The starting design is an antibody Fv modeled against the bacterial ribonuclease VapC.

Target: MGALVDVNVLVALMHARHVHSARAVRWLAGHDEPGAIAVCRVSQMGALRILTHPSAMKEEVKSASEFWDGWQRLIEDDRFALVGEPAGLESAWRTLTAALPKGKPAETDCYLAAFAIAGKHSLVSFDQGLRRFAGLELVTPL

Starting design: VH: QVQLVQSGAEVKKPGASVKVSCKASGYVKKRSFNSWVRQAPGQGLEWMGWIYPGFRLSNYAQKLQGRVTMTTDTSTSTAYMELRSLRSDDTAVYYCAREEENGSVGMQLWGRGTLVTVSS VL: DIQMTQSPSSVSASVGDRVTITCRASQGIEIFLAWYQQKPGKAPKLLIYAASKKLSGVPSRFSGSGSGTDFTLTISSLQPEDFATYYCQQYNYDPETFGGGTKVEIK

Predicted starting complex, target first:
């Protein structure tokens, strides 16, 4: 299955001045097959939120129109596919959240890990902490 | 197999511009990450920036912002770097570099360099 | 921008010696560090990426180690062809930055 990108990798692919943009784009350049890169709605919504929010972006904040223009360019690239929720997602998600320490916010991380596990994707992320999720194949852009 | 062929040496006066080309020859990938690195005589390597033709992505070293433009022509597999308002301290060898297609691991493929001399 | 400090700036050594080059980042870069070799008049050549992973064809005498802020390139038994300048480069954050270089001279 394609490699599922998390929120921060998607942001890095859509914002050239992101501190990890070069790592993300170099990782992207190594993929040529149609549908090799999976994006789910949660990552798309997370990217929209980050890229249009002044507290995250300061002077580089995008308008909604600028976000959607960037999204259109990305999805027109045939390597990208917007994918729906796989069967077994909720079961995996419940299992991962039940194992979390009390008081740590991780619901989005658990969702993306569960999506990847249930959908047989690798998850692409800058966050090494995701290694804590059993059954997850984590890929970090080098 | 893939070779990066850079344009020839140039001599420029202060205030002029230079545009260096970097053509990939042989077996050619259409979308590649292109980096530019320069090296003043007797000095170390200085990262200038990168460009990727998809999504219109590029990023330049802050000290070069406003003076540098990196472009690509995907139909000819050629990357370009233009440096404007040249000064004597822009005298350097200018290298293009790019990732190998299946190994996204640092700058594996390098041009031989283009000497740009800026003298009054 | 992350500053990369290499030491020593130069080293003079004999064939067969063990040579150690260090690179320190001004803030943590995890494992995302590369080592390049450059011979006079030539373009740089990538030796090691991800702190410790050797590119295919790189001699076994070269090794890299480290994480976080402190990194080391080791040449276990120096050969005459290893006369060169060595550069580290961090690529965890943009802008990617090079160290100042270490010139290795054969006695």
């Amino acid at each position: 299955m394609g490699a599922l990108v998390d929120v921060n990798v998607l942001v890095a692919l859509m914002h050239a001045r992101h501190v990890h943009s070069a790592r993300a784009v170099r990782w992207l350049a190594g993929h040529d097959e149609p549908g090799a890169i999976a994006v789910c709605r949660v990552s798309q919504m997370g990217a929209l939120r980050i890229l249009t929010h002044p507290s995250a972006m300061k002077e580089e904040v995008k308008s909604a129109s600028e976000f959607w223009d960037g999204w259109q360019r990305l999805i027109e690239d045939d390597r990208f596919a917007l994918v729906g929720e796989p069967a077994g997602l909720e079961s995996a998600w419940r299992t991962l959240t039940a194992a979390l320490p009390k008081g740590k916010p991780a619901e989005t991380d658990c969702y993306l890990a569960a999506f990847a596990i249930a959908g047989k994707h690798s998850l692409v992320s800058f966050d090494q902490g995701l290694r804590r999720f059993a059954g997850l194949e984590l890929v970090t852009p080098l | 197999q893939v070779q990066l062929v850079q344009s020839g040496a140039e001599v420029k006066k202060p205030g002029a511009s230079v545009k260096v080309s970097c053509k990939a020859s042989g077996y050619v990938k259409k979308r590649s990450f292109n980096s530019w690195v320069r090296q003043a005589p007797g000095q170390g390597l200085e990262w200038m920036g990168w460009i990727y033709p998809g999504f219109r992505l590029s990023n330049y070293a802050q000290k070069l912002q406003g003076r540098v433009t990196m472009t690509t022509d995907t139909s000819t597999s050629t990357a370009y770097m233009e440096l404007r308002s040249l000064r004597s301290d822009d005298t350097a060898v200018y290298y293009c570099a790019r990732e190998e297609e299946n190994g996204s691991v640092g700058m594996q493929l390098w041009g031989r360099g283009t000497l740009v001399t800026v003298s009054s | 921008d992350i500053q990369m400090t290499q030491s020593p700036s130069s080293v003079s050594a004999s064939v067969g010696d063990r040579v150690t080059i260090t690179c320190r980042a001004s803030q943590g870069i995890e494992i995302f560090l590369a080592w390049y070799q450059q011979k006079p008049g030539k373009a740089p050549k990538l030796l090691i990426y991800a702190a410790s992973k050797k590119l295919s064809g790189v001699p076994s005498r070269f090794s890299g180690s480290g994480s976080g802020t402190d990194f080391t390139l080791t040449i276990s038994s120096l050969q005459p062809e290893d006369f060169a300048t060595y550069y580290c480069q961090q690529y965890n954050y943009d802008p990617e930055t090079f160290g100042g270089g270490t010139k290795v001279e054969i006695k």

H: and L: mark the heavy and light chains, each numbered sequentially, and target residues have no prefix. The heavy chain lays aromatic side chains along the target helix bearing A22, V25 and R26, and reaches D77 and R79 in a nearby loop. The light chain meets V19, H20, R23, R26 and the terminal L142. All structures here are computed, so every effect on binding is a prediction rather than a measurement. Each variant is compared with the reference, the best design so far.

What happens with L:Y91L, which replaces a ring lying against R23 and L142? It is expected to reduce affinity. Leucine only grazes R23 and R26 and loses L142, probably because it lacks the ring's reach and flat face.

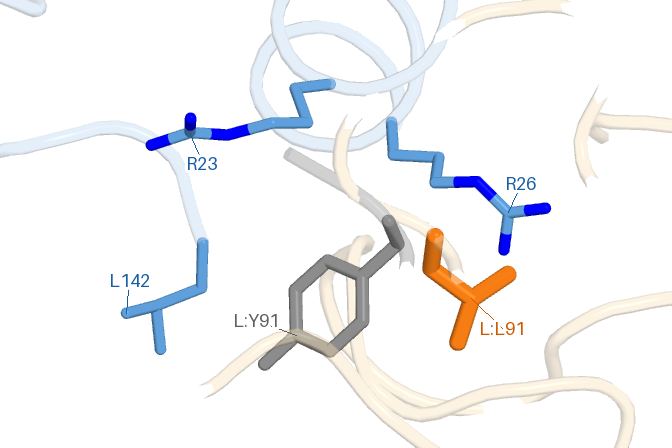
L:Y91L near R23, R26 and L142, with the old side chain gray, the new one orange and target residues blue. In every panel, a dashed line is a polar contact in that particular model; the text follows the consensus of the predictions, so the two can differ.

L:N92 hydrogen-bonds to R23 and, through its backbone, to H20. How does L:N92M fare? The predicted effect is strongly negative, and the model cannot place the antibody reliably. Methionine has no amide oxygen to offer R23, which may explain the loss.

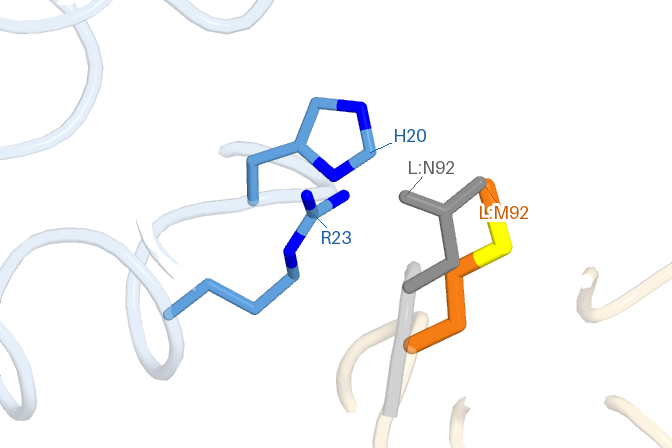
L:N92M beside H20 and R23.

What does H:Y52D do, given that the tyrosine rests on V25, L28 and A29 and hydrogen-bonds to R79? This variant is far less likely to bind, by the model, and has no dependable pose. Aspartate might suit an arginine, but it is presumably too short and polar to cover the hydrophobic patch.

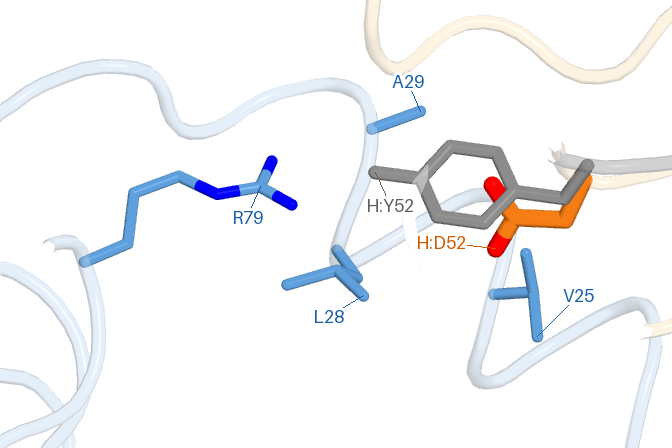
H:Y52D overlaid on the reference pose, with V25, L28, A29 and R79.

L:E96 forms a salt bridge with R26. What follows from L:E96R? The reversal is computed to be highly unfavorable, leaving the binding mode uncertain. It likely turns an attraction into repulsion between two arginines.

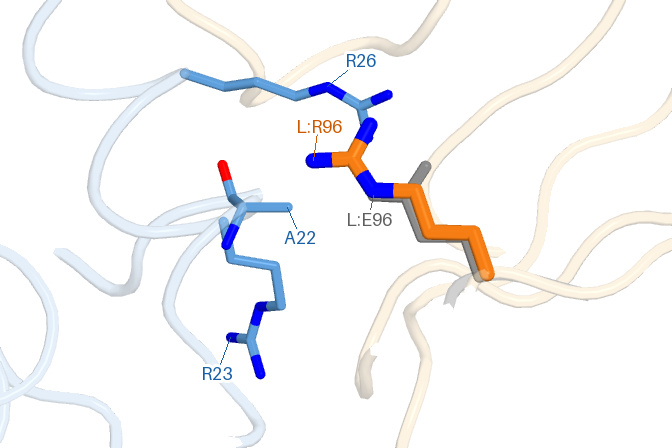
L:E96R overlaid on the reference pose, with A22, R23 and R26.

How about L:Y91F, which removes the hydroxyl from the ring touching R23 and L142? Predicted affinity is about unchanged, so tyrosine stays. Phenylalanine keeps the contact with L142, though not R23. Together with the leucine result, this suggests that the ring matters more than its hydroxyl.

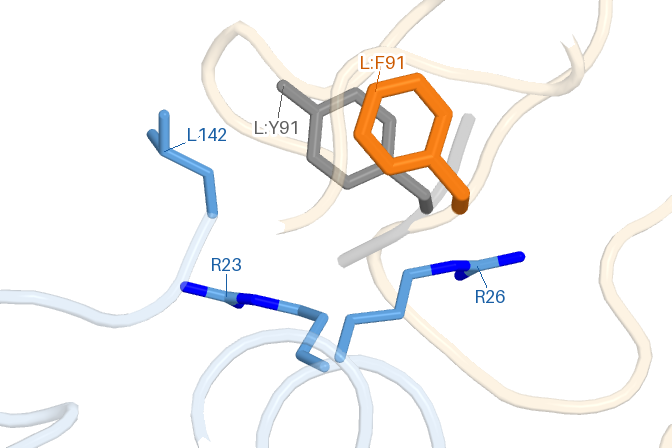
L:Y91F among R23, R26 and L142.

L:Y93 sits against V19 and H20. What is the effect of L:Y93R? It is expected to enhance affinity, and the variant becomes the reference. Arginine still leans on V19, plausibly through its aliphatic stem, but gives up H20. The contacts do not explain the gain.

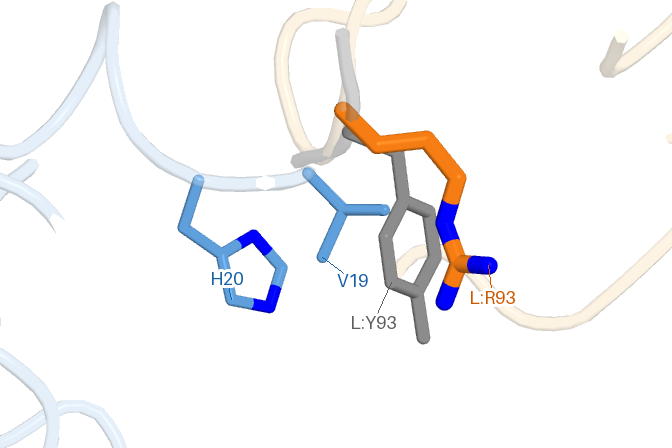
L:Y93R next to V19 and H20.

H:F33 covers A22, V25 and R26, while L:D94 makes a backbone-to-backbone hydrogen bond with V19. What comes of H:F33Y + L:D94N? The pair is expected to hurt badly, and no trustworthy complex emerges. The added hydroxyl may crowd the helix, but the effects of the two substitutions cannot be separated.

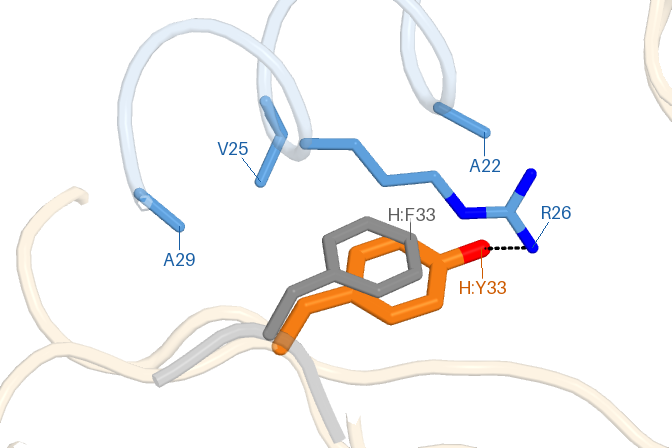
H:F33Y facing A22, V25, R26 and A29.

With L:R93 now in place, how does L:Y91L perform, taking away the ring on R23 and L142? The predicted effect is again negative. Leucine merely brushes R23 and R26, so the apparent preference for a ring persists.

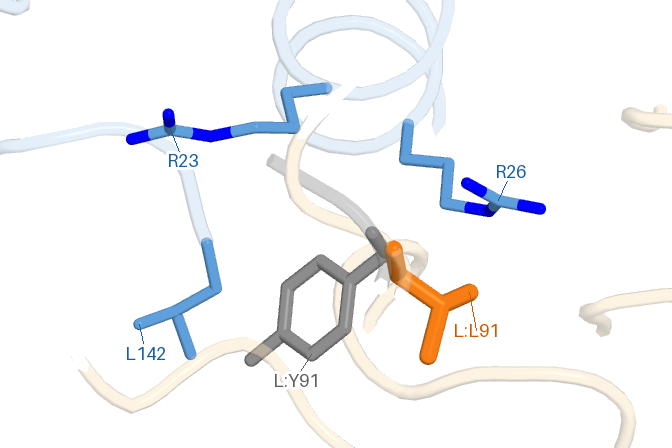
L:Y91L with R23, R26 and L142.

H:R31 forms a salt bridge with D77, although it lies close to the like-charged R79. What does H:R31Y bring? Binding becomes much less likely, by the model, which finds no convincing placement. Pairing with D77 seems to be worth more than any relief from repulsion by R79.

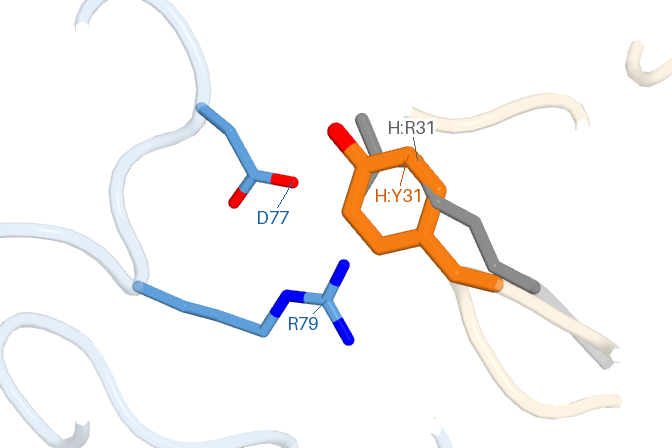
H:R31Y near D77 and R79.

What about H:F33Y + L:R93Q, altering the ring on A22, V25 and R26 and the arginine on V19? The combination is computed to be very unfavorable, with the pose unresolved. H:F33Y is common to both poorly scoring pairs, which casts suspicion on it without isolating it.

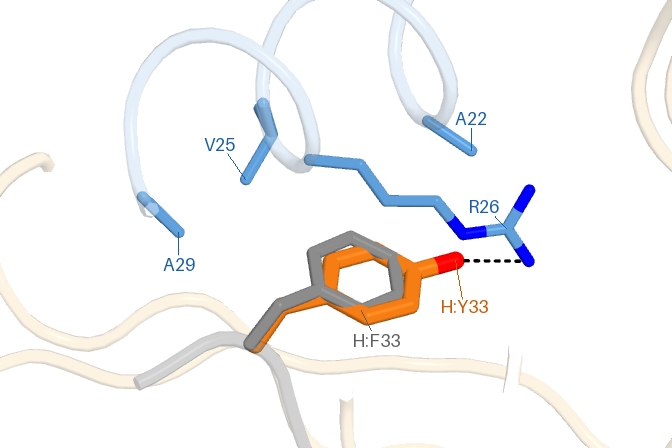
H:F33Y alongside A22, V25, R26 and A29.

H:Y52 spans V25, L28, A29 and R79, whereas H:N102 scarcely reaches G30. How does H:Y52M + H:N102G turn out? It is expected to reduce affinity sharply, and the model settles on no clear arrangement. Methionine is hydrophobic but lacks the ring and the hydroxyl for R79. That could account for the result, though glycine may also loosen CDR-H3.

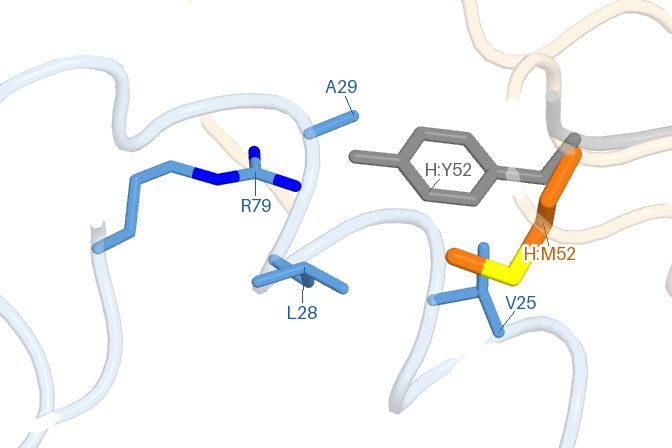
H:Y52M overlaid on the reference pose, with V25, L28, A29 and R79.

What if H:F33V shrinks the side chain covering A22, V25 and R26? It is expected to hurt. Valine keeps V25 and R26 but loses A22. Elsewhere, H:S35 gains a hydrogen bond to R26 while L:D94 loses its backbone bond to V19. The smaller residue probably underfills the site and lets the interface shift.

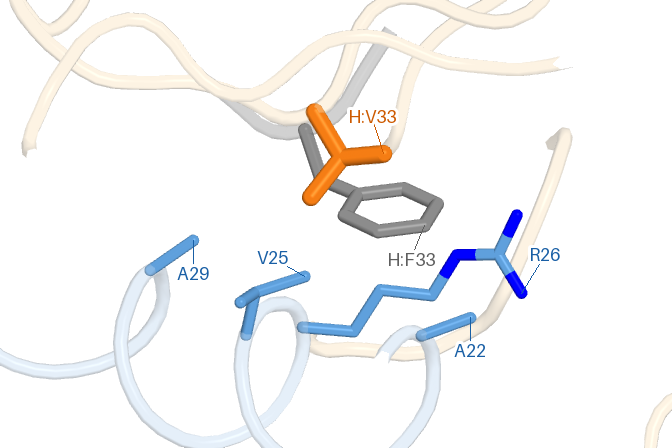
H:F33V against A22, V25, R26 and A29.

H:K29 hydrogen-bonds to the backbone of A29, and L:D94 pairs its backbone with that of V19. What does H:K29R + L:D94Q do? The predicted effect is strongly positive, and both substitutions enter the reference. H:R29 rests on G30. L:Q94 keeps the V19 bond, adds hydrogen bonds to the backbones of A16 and H18, and touches A22. Glutamine's longer, neutral side chain can donate to backbone carbonyls, which is a plausible source of the gain, but neither substitution is tested alone.

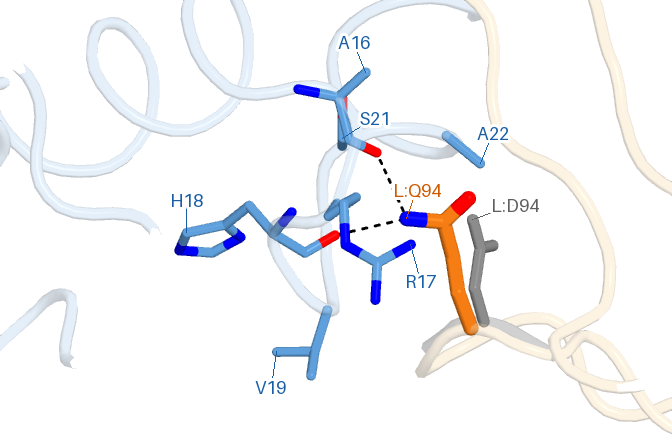
L:D94Q with A16, R17, H18, V19, S21 and A22.

H:V105 makes only glancing contact with L142. What is the result of H:V105T? Predicted binding holds about steady, and valine is retained. Threonine sits more closely against L142, but such a similar shape apparently adds little.

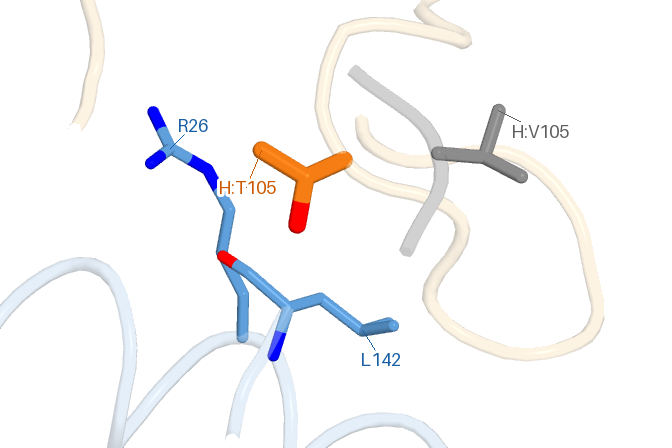
H:V105T near R26 and L142.

H:L57 lightly touches L13, A16 and V25. How does H:L57F compare? The computed effect is roughly neutral, so leucine remains. The ring lies against L13, M14, H15, A16 and V25, but H:R56 loses its contact with R73, which may offset the wider coverage.

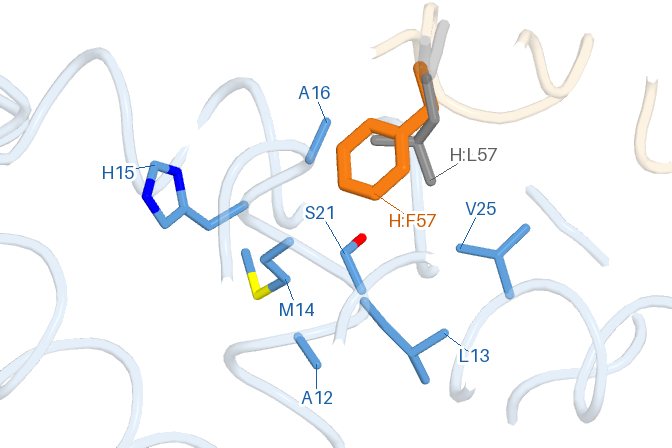
H:L57F among A12, L13, M14, H15, A16, S21 and V25.

H:E99 lies against R26 and forms a salt bridge with it. What happens with H:E99L? It is expected to help, and the variant becomes the reference. Leucine keeps the contact without the charge. Since L:E96 still pairs with R26, a second carboxylate may cost more to bury than it returns, while leucine suits the arginine's aliphatic stem.

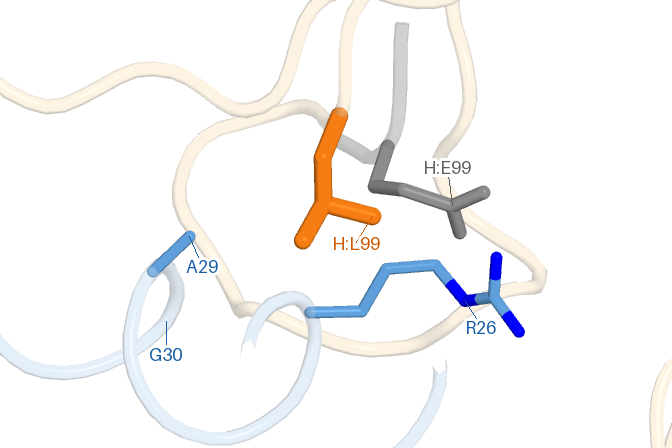
H:E99L beside R26, A29 and G30.

The best design overall carries H:K29R + H:E99L + L:Y93R + L:D94Q and is far more likely to bind than the start, by the model.

Final design: VH: QVQLVQSGAEVKKPGASVKVSCKASGYVRKRSFNSWVRQAPGQGLEWMGWIYPGFRLSNYAQKLQGRVTMTTDTSTSTAYMELRSLRSDDTAVYYCARLEENGSVGMQLWGRGTLVTVSS VL: DIQMTQSPSSVSASVGDRVTITCRASQGIEIFLAWYQQKPGKAPKLLIYAASKKLSGVPSRFSGSGSGTDFTLTISSLQPEDFATYYCQQYNRQPETFGGGTKVEIK

Its interface is predicted with confidence. Here H:R29 bonds to the backbone of A29 and forms a salt bridge with D32, H:R31 pairs with both D77 and D78, and L:Y91 hydrogen-bonds to the backbone of L142.

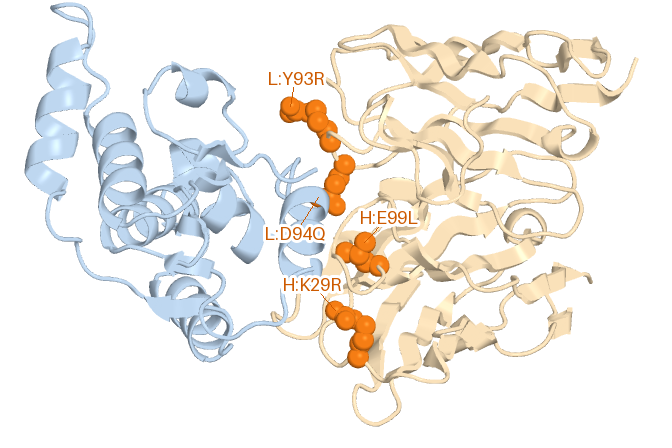
The final complex, with the target pale blue, the binder pale orange and side chains that differ from the start as orange spheres.

Against this target, the predictions favor aromatic cover over A22, V25, L28 and A29, with phenylalanine at H:33 and tyrosine at H:52, flanked by the untested H:W50 and H:F55. They favor a ring at L:91 near L142, asparagine at L:92 for R23, and arginine at H:31 for D77. R26 is best served by glutamate at L:96 with leucine at H:99. Arginine is preferred at L:93, and glutamine at L:94 is favored together with arginine at H:29, while the changes tried at H:57 and H:105 make little difference. They argue against shrinking the rings at H:33, H:52 and L:91, removing the polar partners of R23 and D77, placing a positive charge at L:96 and, less certainly, adding a hydroxyl at H:33.